# Designing a minibinder against a Paraburkholderia DUF3892 protein

The target is a DUF3892 domain-containing protein from Paraburkholderia, and the binder is a helical miniprotein of 75 residues.

Target sequence: MEDRWADYLIYEARFDATQTRIIRLRLAIDNGIAVDESGEYLRQDVVSAIKSGSTFATVFQDPGTGDWTFGHQVFLAAVNGVEYVKIGESASEKDDLGDTPSF

Starting binder: NAEYFGEGSEENAAREREILRRLLPRASEAEIERVFERLARNSFSADRIRRAFARGDEARVEALTDYYLDRFGLR

Predicted starting complex, target first:
Amino acid sequence: MEDRWADYLIYEARFDATQTRIIRLRLAIDNGIAVDESGEYLRQDVVSAIKSGSTFATVFQDPGTGDWTFGHQVFLAAVNGVEYVKIGESASEKDDLGDTPSF
Amino acid sequence: NAEYFGEGSEENAAREREILRRLLPRASEAEIERVFERLARNSFSADRIRRAFARGDEARVEALTDYYLDRFGLR
């Protein structure tokens, strides 16, 4: 599908107790026309998929309408030699998905 | 509005309304406006329609509009 926000859409995230590392992510598929199928994935699965060329973006769902809004593209960034999952250019030593809701 | 349809959004909005009139031949103008606004508020579908307009792909604009009318229960 040529008109996608990304291959996978992150709509909820579970971080560790310190809020520095992703434990699990809830992902949906952008099939180009609709948001389809969803599941839960570990951080490692997402990191491996990014390295293999799959694209990820954060999204927000309006609880009243069910409408999806694009958030940010997701990428891997190294900070002091350690690889993090990020949506922006931040020097913080943590994964960062912005305002993505918890679950 | 420009964010919904991008560059030339007034022209694209007029064209989308024409498509809606064709797809909803029994709808009043007030009903067409309500449906148009409902489609415009769904950021995902509006983005796909906007991209099709940007490519000049009129057939895809109509196909997407037709699909979203059914998916959102607007028809």

The site on the target combines loop residues M1 to W5, N31 to A34 and T65 with strand residues D30, V35, D36 and G66 to T69. It mixes acidic side chains, hydrophobic surface and accessible backbone.

All structures and outcomes here come from computation, not from experiment. Each candidate is built from and compared with the reference, the best design so far, which at first is the starting binder.

## 1. E16→M, F44→Y and R48→M

Carrying E16→M, F44→Y and R48→M, the binder is predicted to bind better, and it becomes the reference.

On helix 3, Y44 keeps phenylalanine's packing against target W5, D30 and I33 to V35, and its backbone hydrogen bond with W68. It adds hydrogen bonds to D30 and the backbone of G32 and I33, as suits a ring with a hydroxyl. M48 gives up arginine's salt bridge with target D30 and packs against R4 and G32. Position 16, on helix 1, makes no lasting contact. The changes arrive together, so none can take sole credit.

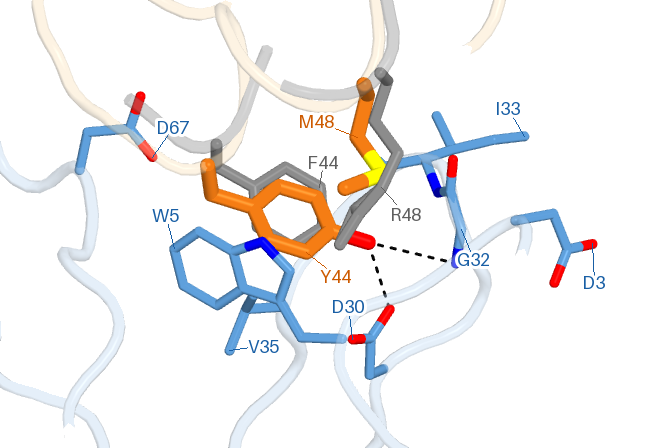
F44→Y and R48→M near target W5, D30, G32 and I33, with old side chains gray, new ones orange and target residues blue. In every panel, a dashed line is a polar contact in that particular model; the discussion ignores those that don't recur across predictions.

## 2. D47→M, R51→Y and F72→N

Introduced together, D47→M, R51→Y and F72→N are a large predicted setback for binding.

In the reference, D47 hydrogen-bonds to target W5, R51 to the backbone of E2 and R4, and F72 rests against D67. The candidate has no reliable docked structure, so the damage cannot be apportioned.

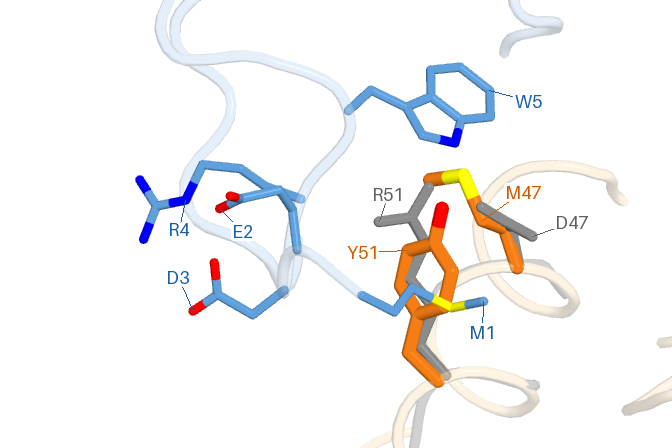
R51→Y and D47→M, overlaid on the reference pose beside target M1 to W5.

## 3. M48→T

With M48→T, the binder is expected to hold far more loosely than the reference.

Methionine packs against target R4 and G32, whereas threonine only grazes G32 and I33. The short, branched side chain probably cannot span the gap.

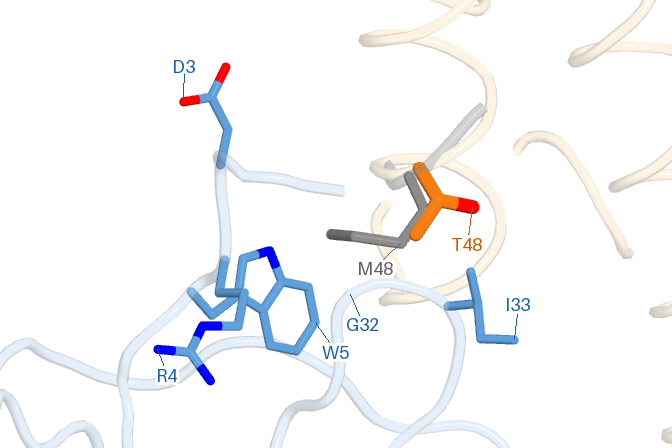
M48→T near target R4, G32 and I33.

## 4. M48→S

Consider M48→S. Relative to the reference, predicted affinity falls sharply.

No dependable binding mode emerges. Serine is smaller still than threonine, consistent with a need to reach target R4 and G32.

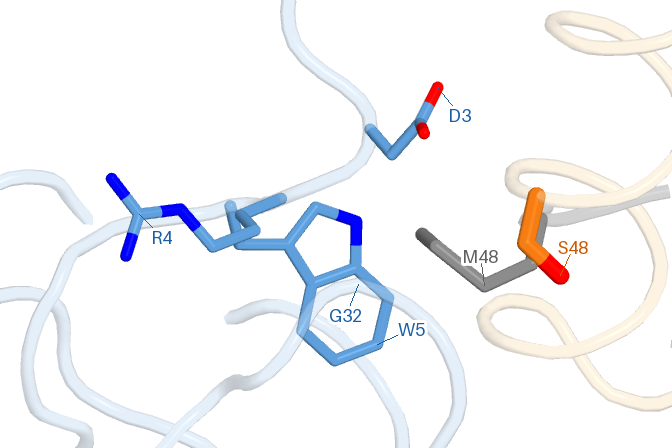
M48→S near target R4, W5 and G32.

## 5. F72→L

The computed effect of F72→L on binding is negative.

On helix 4, phenylalanine lies against target D67, while leucine makes no persistent contact. Binder S43 also loses D67, although N42 gains a hydrogen bond to it. The ring's length and flat face seem useful here.

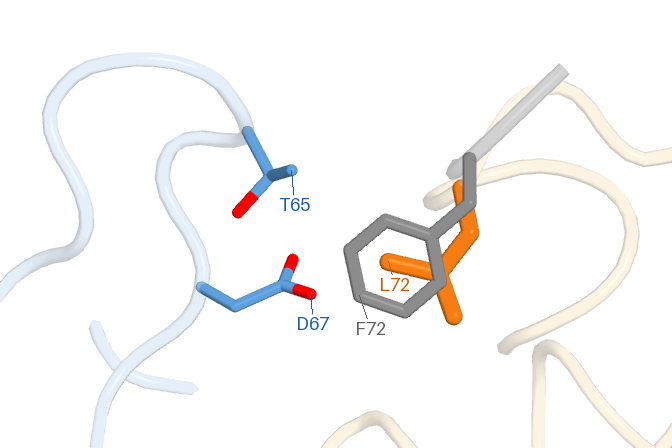
F72→L near target T65 and D67.

## 6. R41→Y, M48→D and R51→S

This candidate combines R41→Y, M48→D and R51→S, and is modelled as a much looser binder.

Its placement is uncertain. Loop residue R41 only brushes target T65, but M48 and R51 both hold the target's N-terminal loop. Shortening them may release it, and D48 would bring negative charge near target D3 and D30.

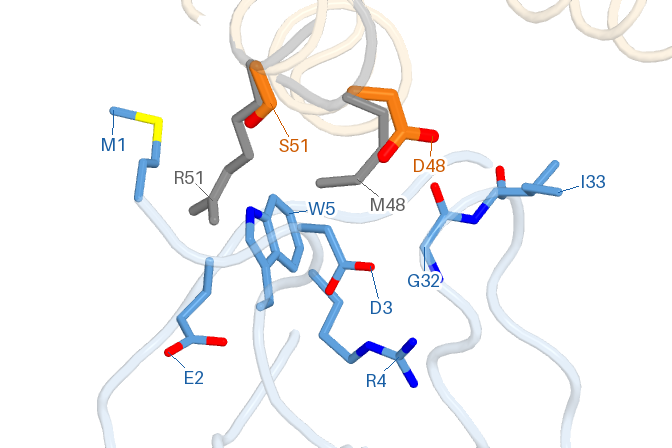
R51→S and M48→D, overlaid on the reference pose near target E2, R4 and G32.

## 7. L64→Q

Carrying L64→Q, the binder is impaired in predicted binding.

Like leucine, glutamine packs against target I33 from helix 4, and it adds a hydrogen bond to that residue's backbone. A polar amide may nevertheless be a poorer partner for isoleucine's hydrocarbon side chain.

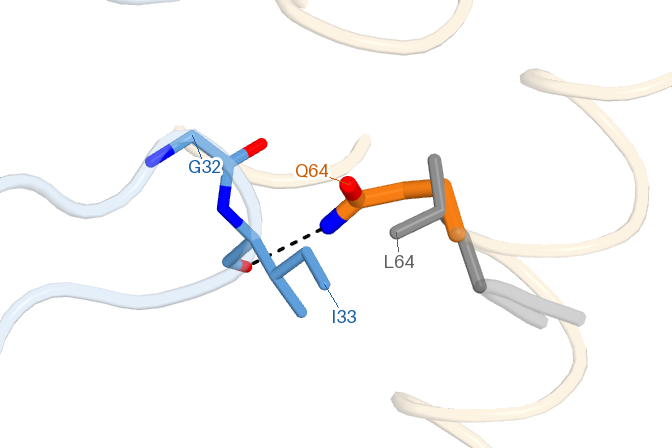
L64→Q beside target G32 and I33.

## 8. D47→N, R50→H and R51→Y

Introducing D47→N, R50→H and R51→Y is a severe setback for computed binding.

The complex cannot be modelled with confidence. R50 has no regular target contact, so disturbing D47's bond to target W5 or R51's bonds to E2 and R4 is the likelier cause.

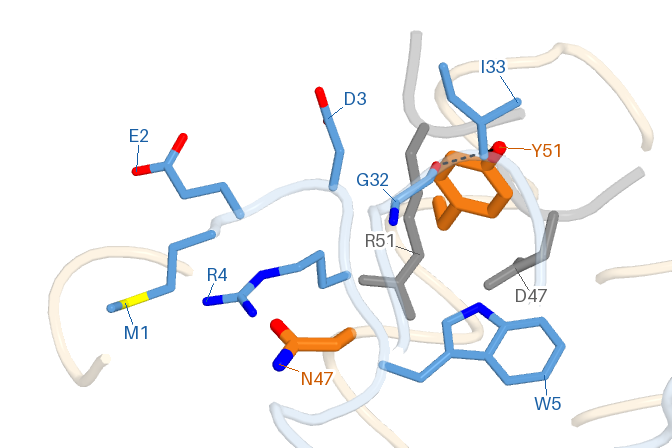
R51→Y and D47→N near target M1 to W5.

## 9. Y44→W

With Y44→W, binding is predicted to be far weaker.

Tyrosine sits among target W5, D30 and I33 to V35, whereas the tryptophan candidate finds no convincing fit. Its larger ring lacks the hydroxyl and may also crowd the pocket.

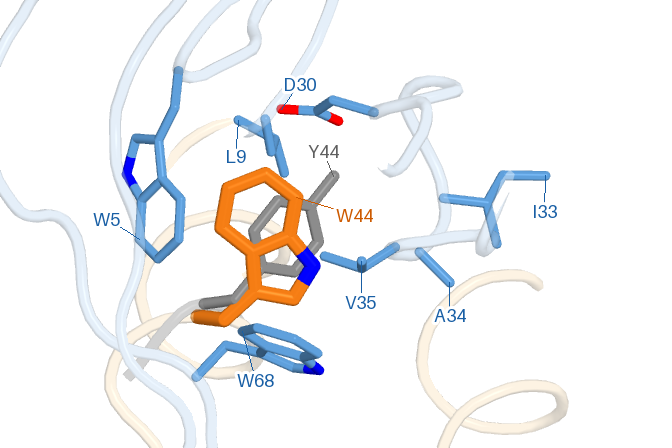
Y44→W among target W5, D30, I33, V35 and W68.

## 10. R60→A

Consider R60→A. Expected affinity is lower than that of the reference.

From helix 4, arginine hydrogen-bonds to the backbone of target G32. Alanine has neither the reach nor the donor group, and no other contact changes, so this bond probably matters.

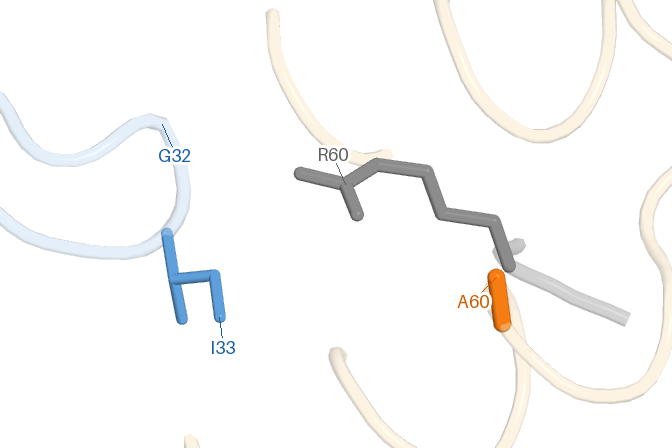
R60→A near target G32 and I33.

## 11. R50→K, L64→Y and Y68→K

The computed effect of R50→K, L64→Y and Y68→K on binding is strongly negative.

No trustworthy arrangement is found. In the reference, L64 packs against target I33 and Y68 hydrogen-bonds to its backbone. Replacing both plausibly disrupts that grip, though neither change is isolated.

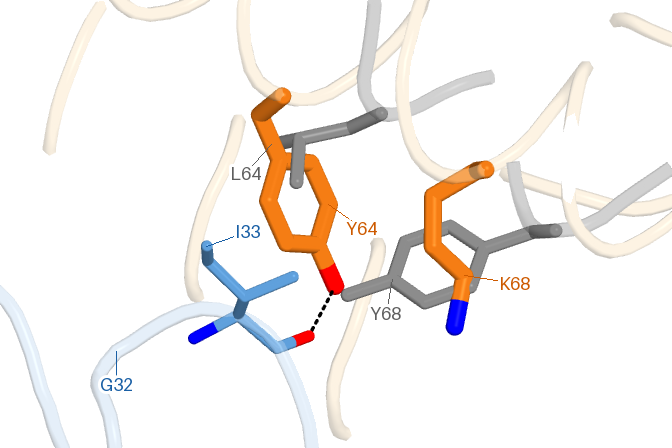
L64→Y and Y68→K near target G32 and I33.

## 12. M48→L

Here the change is M48→L, and the modelled result is a much looser binder.

Leucine packs against target I33 instead of R4 and G32. Binder Y44 loses its bond to G32, D47 its packing on W5, and R51 its bond to E2. Hydrophobicity alone appears insufficient: methionine's long, unbranched shape may let its neighbours settle.

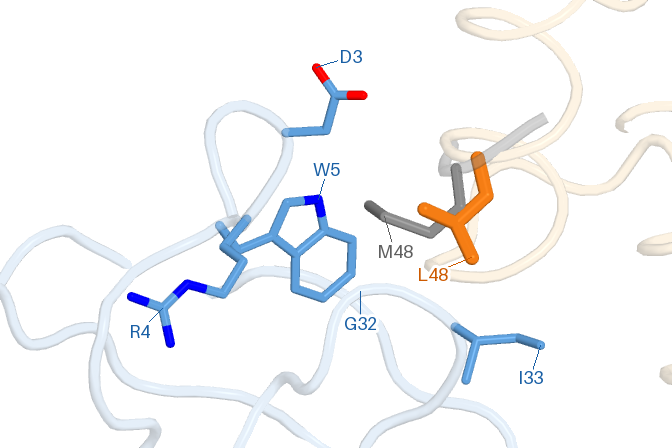
M48→L near target R4, W5, G32 and I33.

## 13. Y44→F

Carrying Y44→F, the binder is greatly impaired in predicted binding.

Only the hydroxyl is removed, yet docking becomes unreliable, which points to its hydrogen bonds around target D30. The starting binder does dock with F44, perhaps because its R48 engages D30 instead.

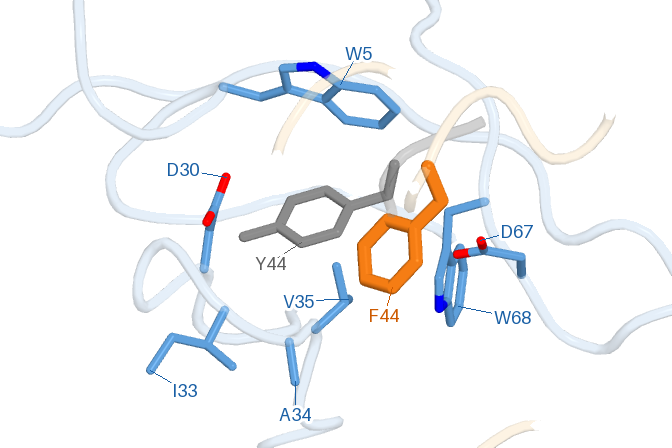
Y44→F, overlaid on the reference pose among target W5, D30, I33 and V35.

## 14. R51→Q, Y67→M and R71→N

Together, R51→Q, Y67→M and R71→N are a major predicted setback.

In the reference, R51 bonds to the target's N-terminal backbone, Y67 covers I33 and A34, and R71 skims A34 to D36. Without a credible model of this complex, their contributions cannot be separated.

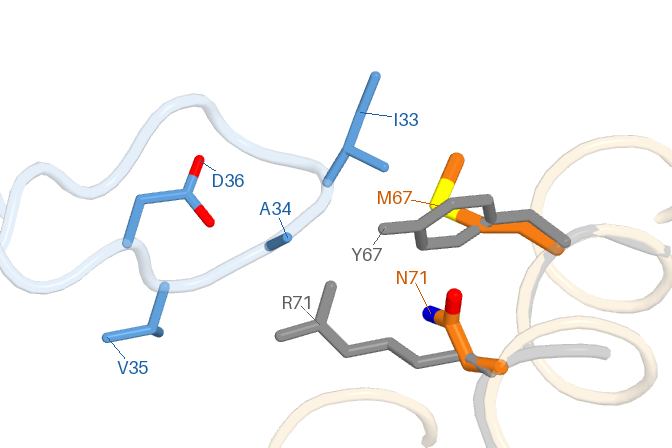
R71→N and Y67→M, overlaid on the reference pose near target I33 to D36.

## 15. S43→Y

With S43→Y, the binder is expected to be roughly on par with the reference, which is retained.

This loop position trades serine's contacts with target D67 for packing on T69. Binder Y44 loses its backbone bond with W68, while N42 bonds to D67 and M48 gains W5. Gains and losses apparently balance.

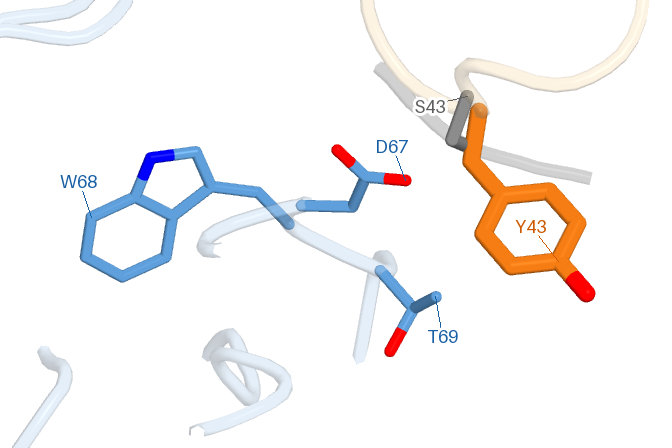
S43→Y beside target D67, W68 and T69.

## 16. L24→V, Y44→R and M48→R

Consider L24→V, Y44→R and M48→R. Predicted affinity drops steeply.

The binder has no well-defined position on the target. Loop residue L24 has no sustained target contact, and R48 is tolerated in the starting binder. Suspicion therefore falls on losing the ring that packs against target W5 and V35.

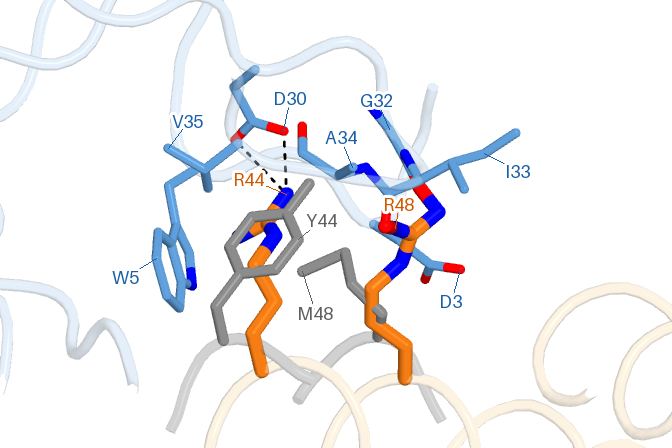
Y44→R and M48→R near target W5, D30 and G32.

## 17. N42→L, Y44→E and F72→L

For N42→L, Y44→E and F72→L, the computed effect on binding is heavily negative.

Docking is again inconclusive. N42 has only marginal contact with target T69, but F72→L is unfavorable alone, and E44 would replace a ring with an acid near target D30.

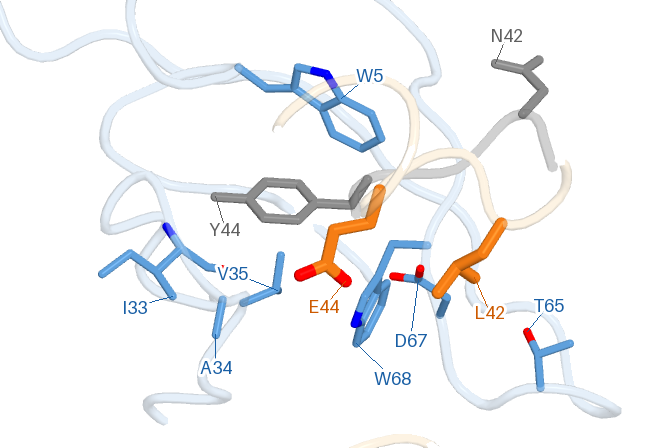
Y44→E and N42→L, overlaid on the reference pose near target W5, V35, D67 and W68.

## 18. R41→D

Here the change is R41→D, and the result is predicted to be a much tighter binder, which becomes the reference.

Arginine only brushes target T65, and aspartate makes no steady contact. However, binder R38 on helix 2 exchanges packing on T65 for a salt bridge with D67, and M48 gains packing on W5. Reversing the charge may help reposition R38, although the contacts explain the size of the gain only in part.

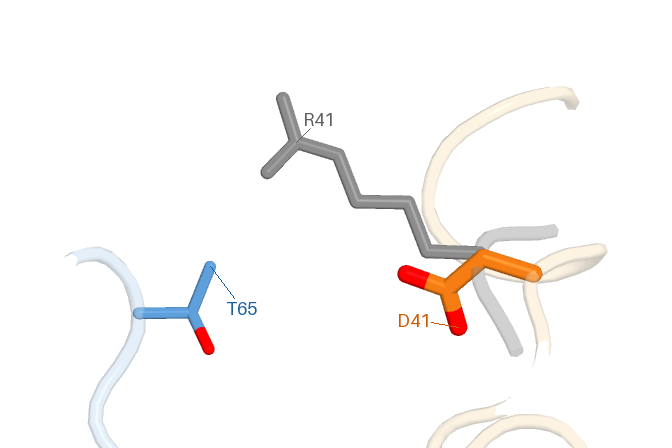
R41→D near target T65.

## What the target wants from a binder

Candidate 18 is the best design overall. It carries E16→M, R41→D, F44→Y and R48→M, has a confidently modelled interface, and is predicted to bind far better than the starting binder.

Final binder: NAEYFGEGSEENAARMREILRRLLPRASEAEIERVFERLADNSYSADMIRRAFARGDEARVEALTDYYLDRFGLR

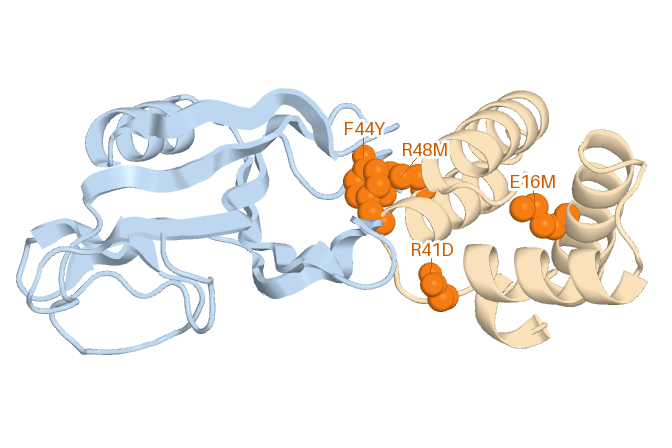
The whole final complex, with the target pale blue, the binder pale orange and side chains that differ from the start as orange spheres.

The predictions favor an interface centred on binder helix 3. Position 44 needs tyrosine, whose ring packs among target W5 and I33 to V35 while its hydroxyl can bond near D30. Position 48 favors long, flexible methionine against target R4, W5 and G32. Binder D47 and R51 hydrogen-bond to the target's N-terminal loop and seem worth keeping, though neither is changed alone.

On helix 4, the predictions favor a long hydrogen-bond donor at 60 for target G32, hydrophobic leucine at 64 for I33, and an aromatic ring at 72 for D67. Binder Y67 and Y68 also cover I33, with less direct evidence of their value. Aspartate is preferred to arginine at 41, apparently letting R38 pair with target D67, while position 43 accepts serine or tyrosine.

The changes to avoid, by these predictions, are enlarging Y44 or removing its hydroxyl, placing short or branched side chains at 48, making 64 polar, and trimming R60 or F72.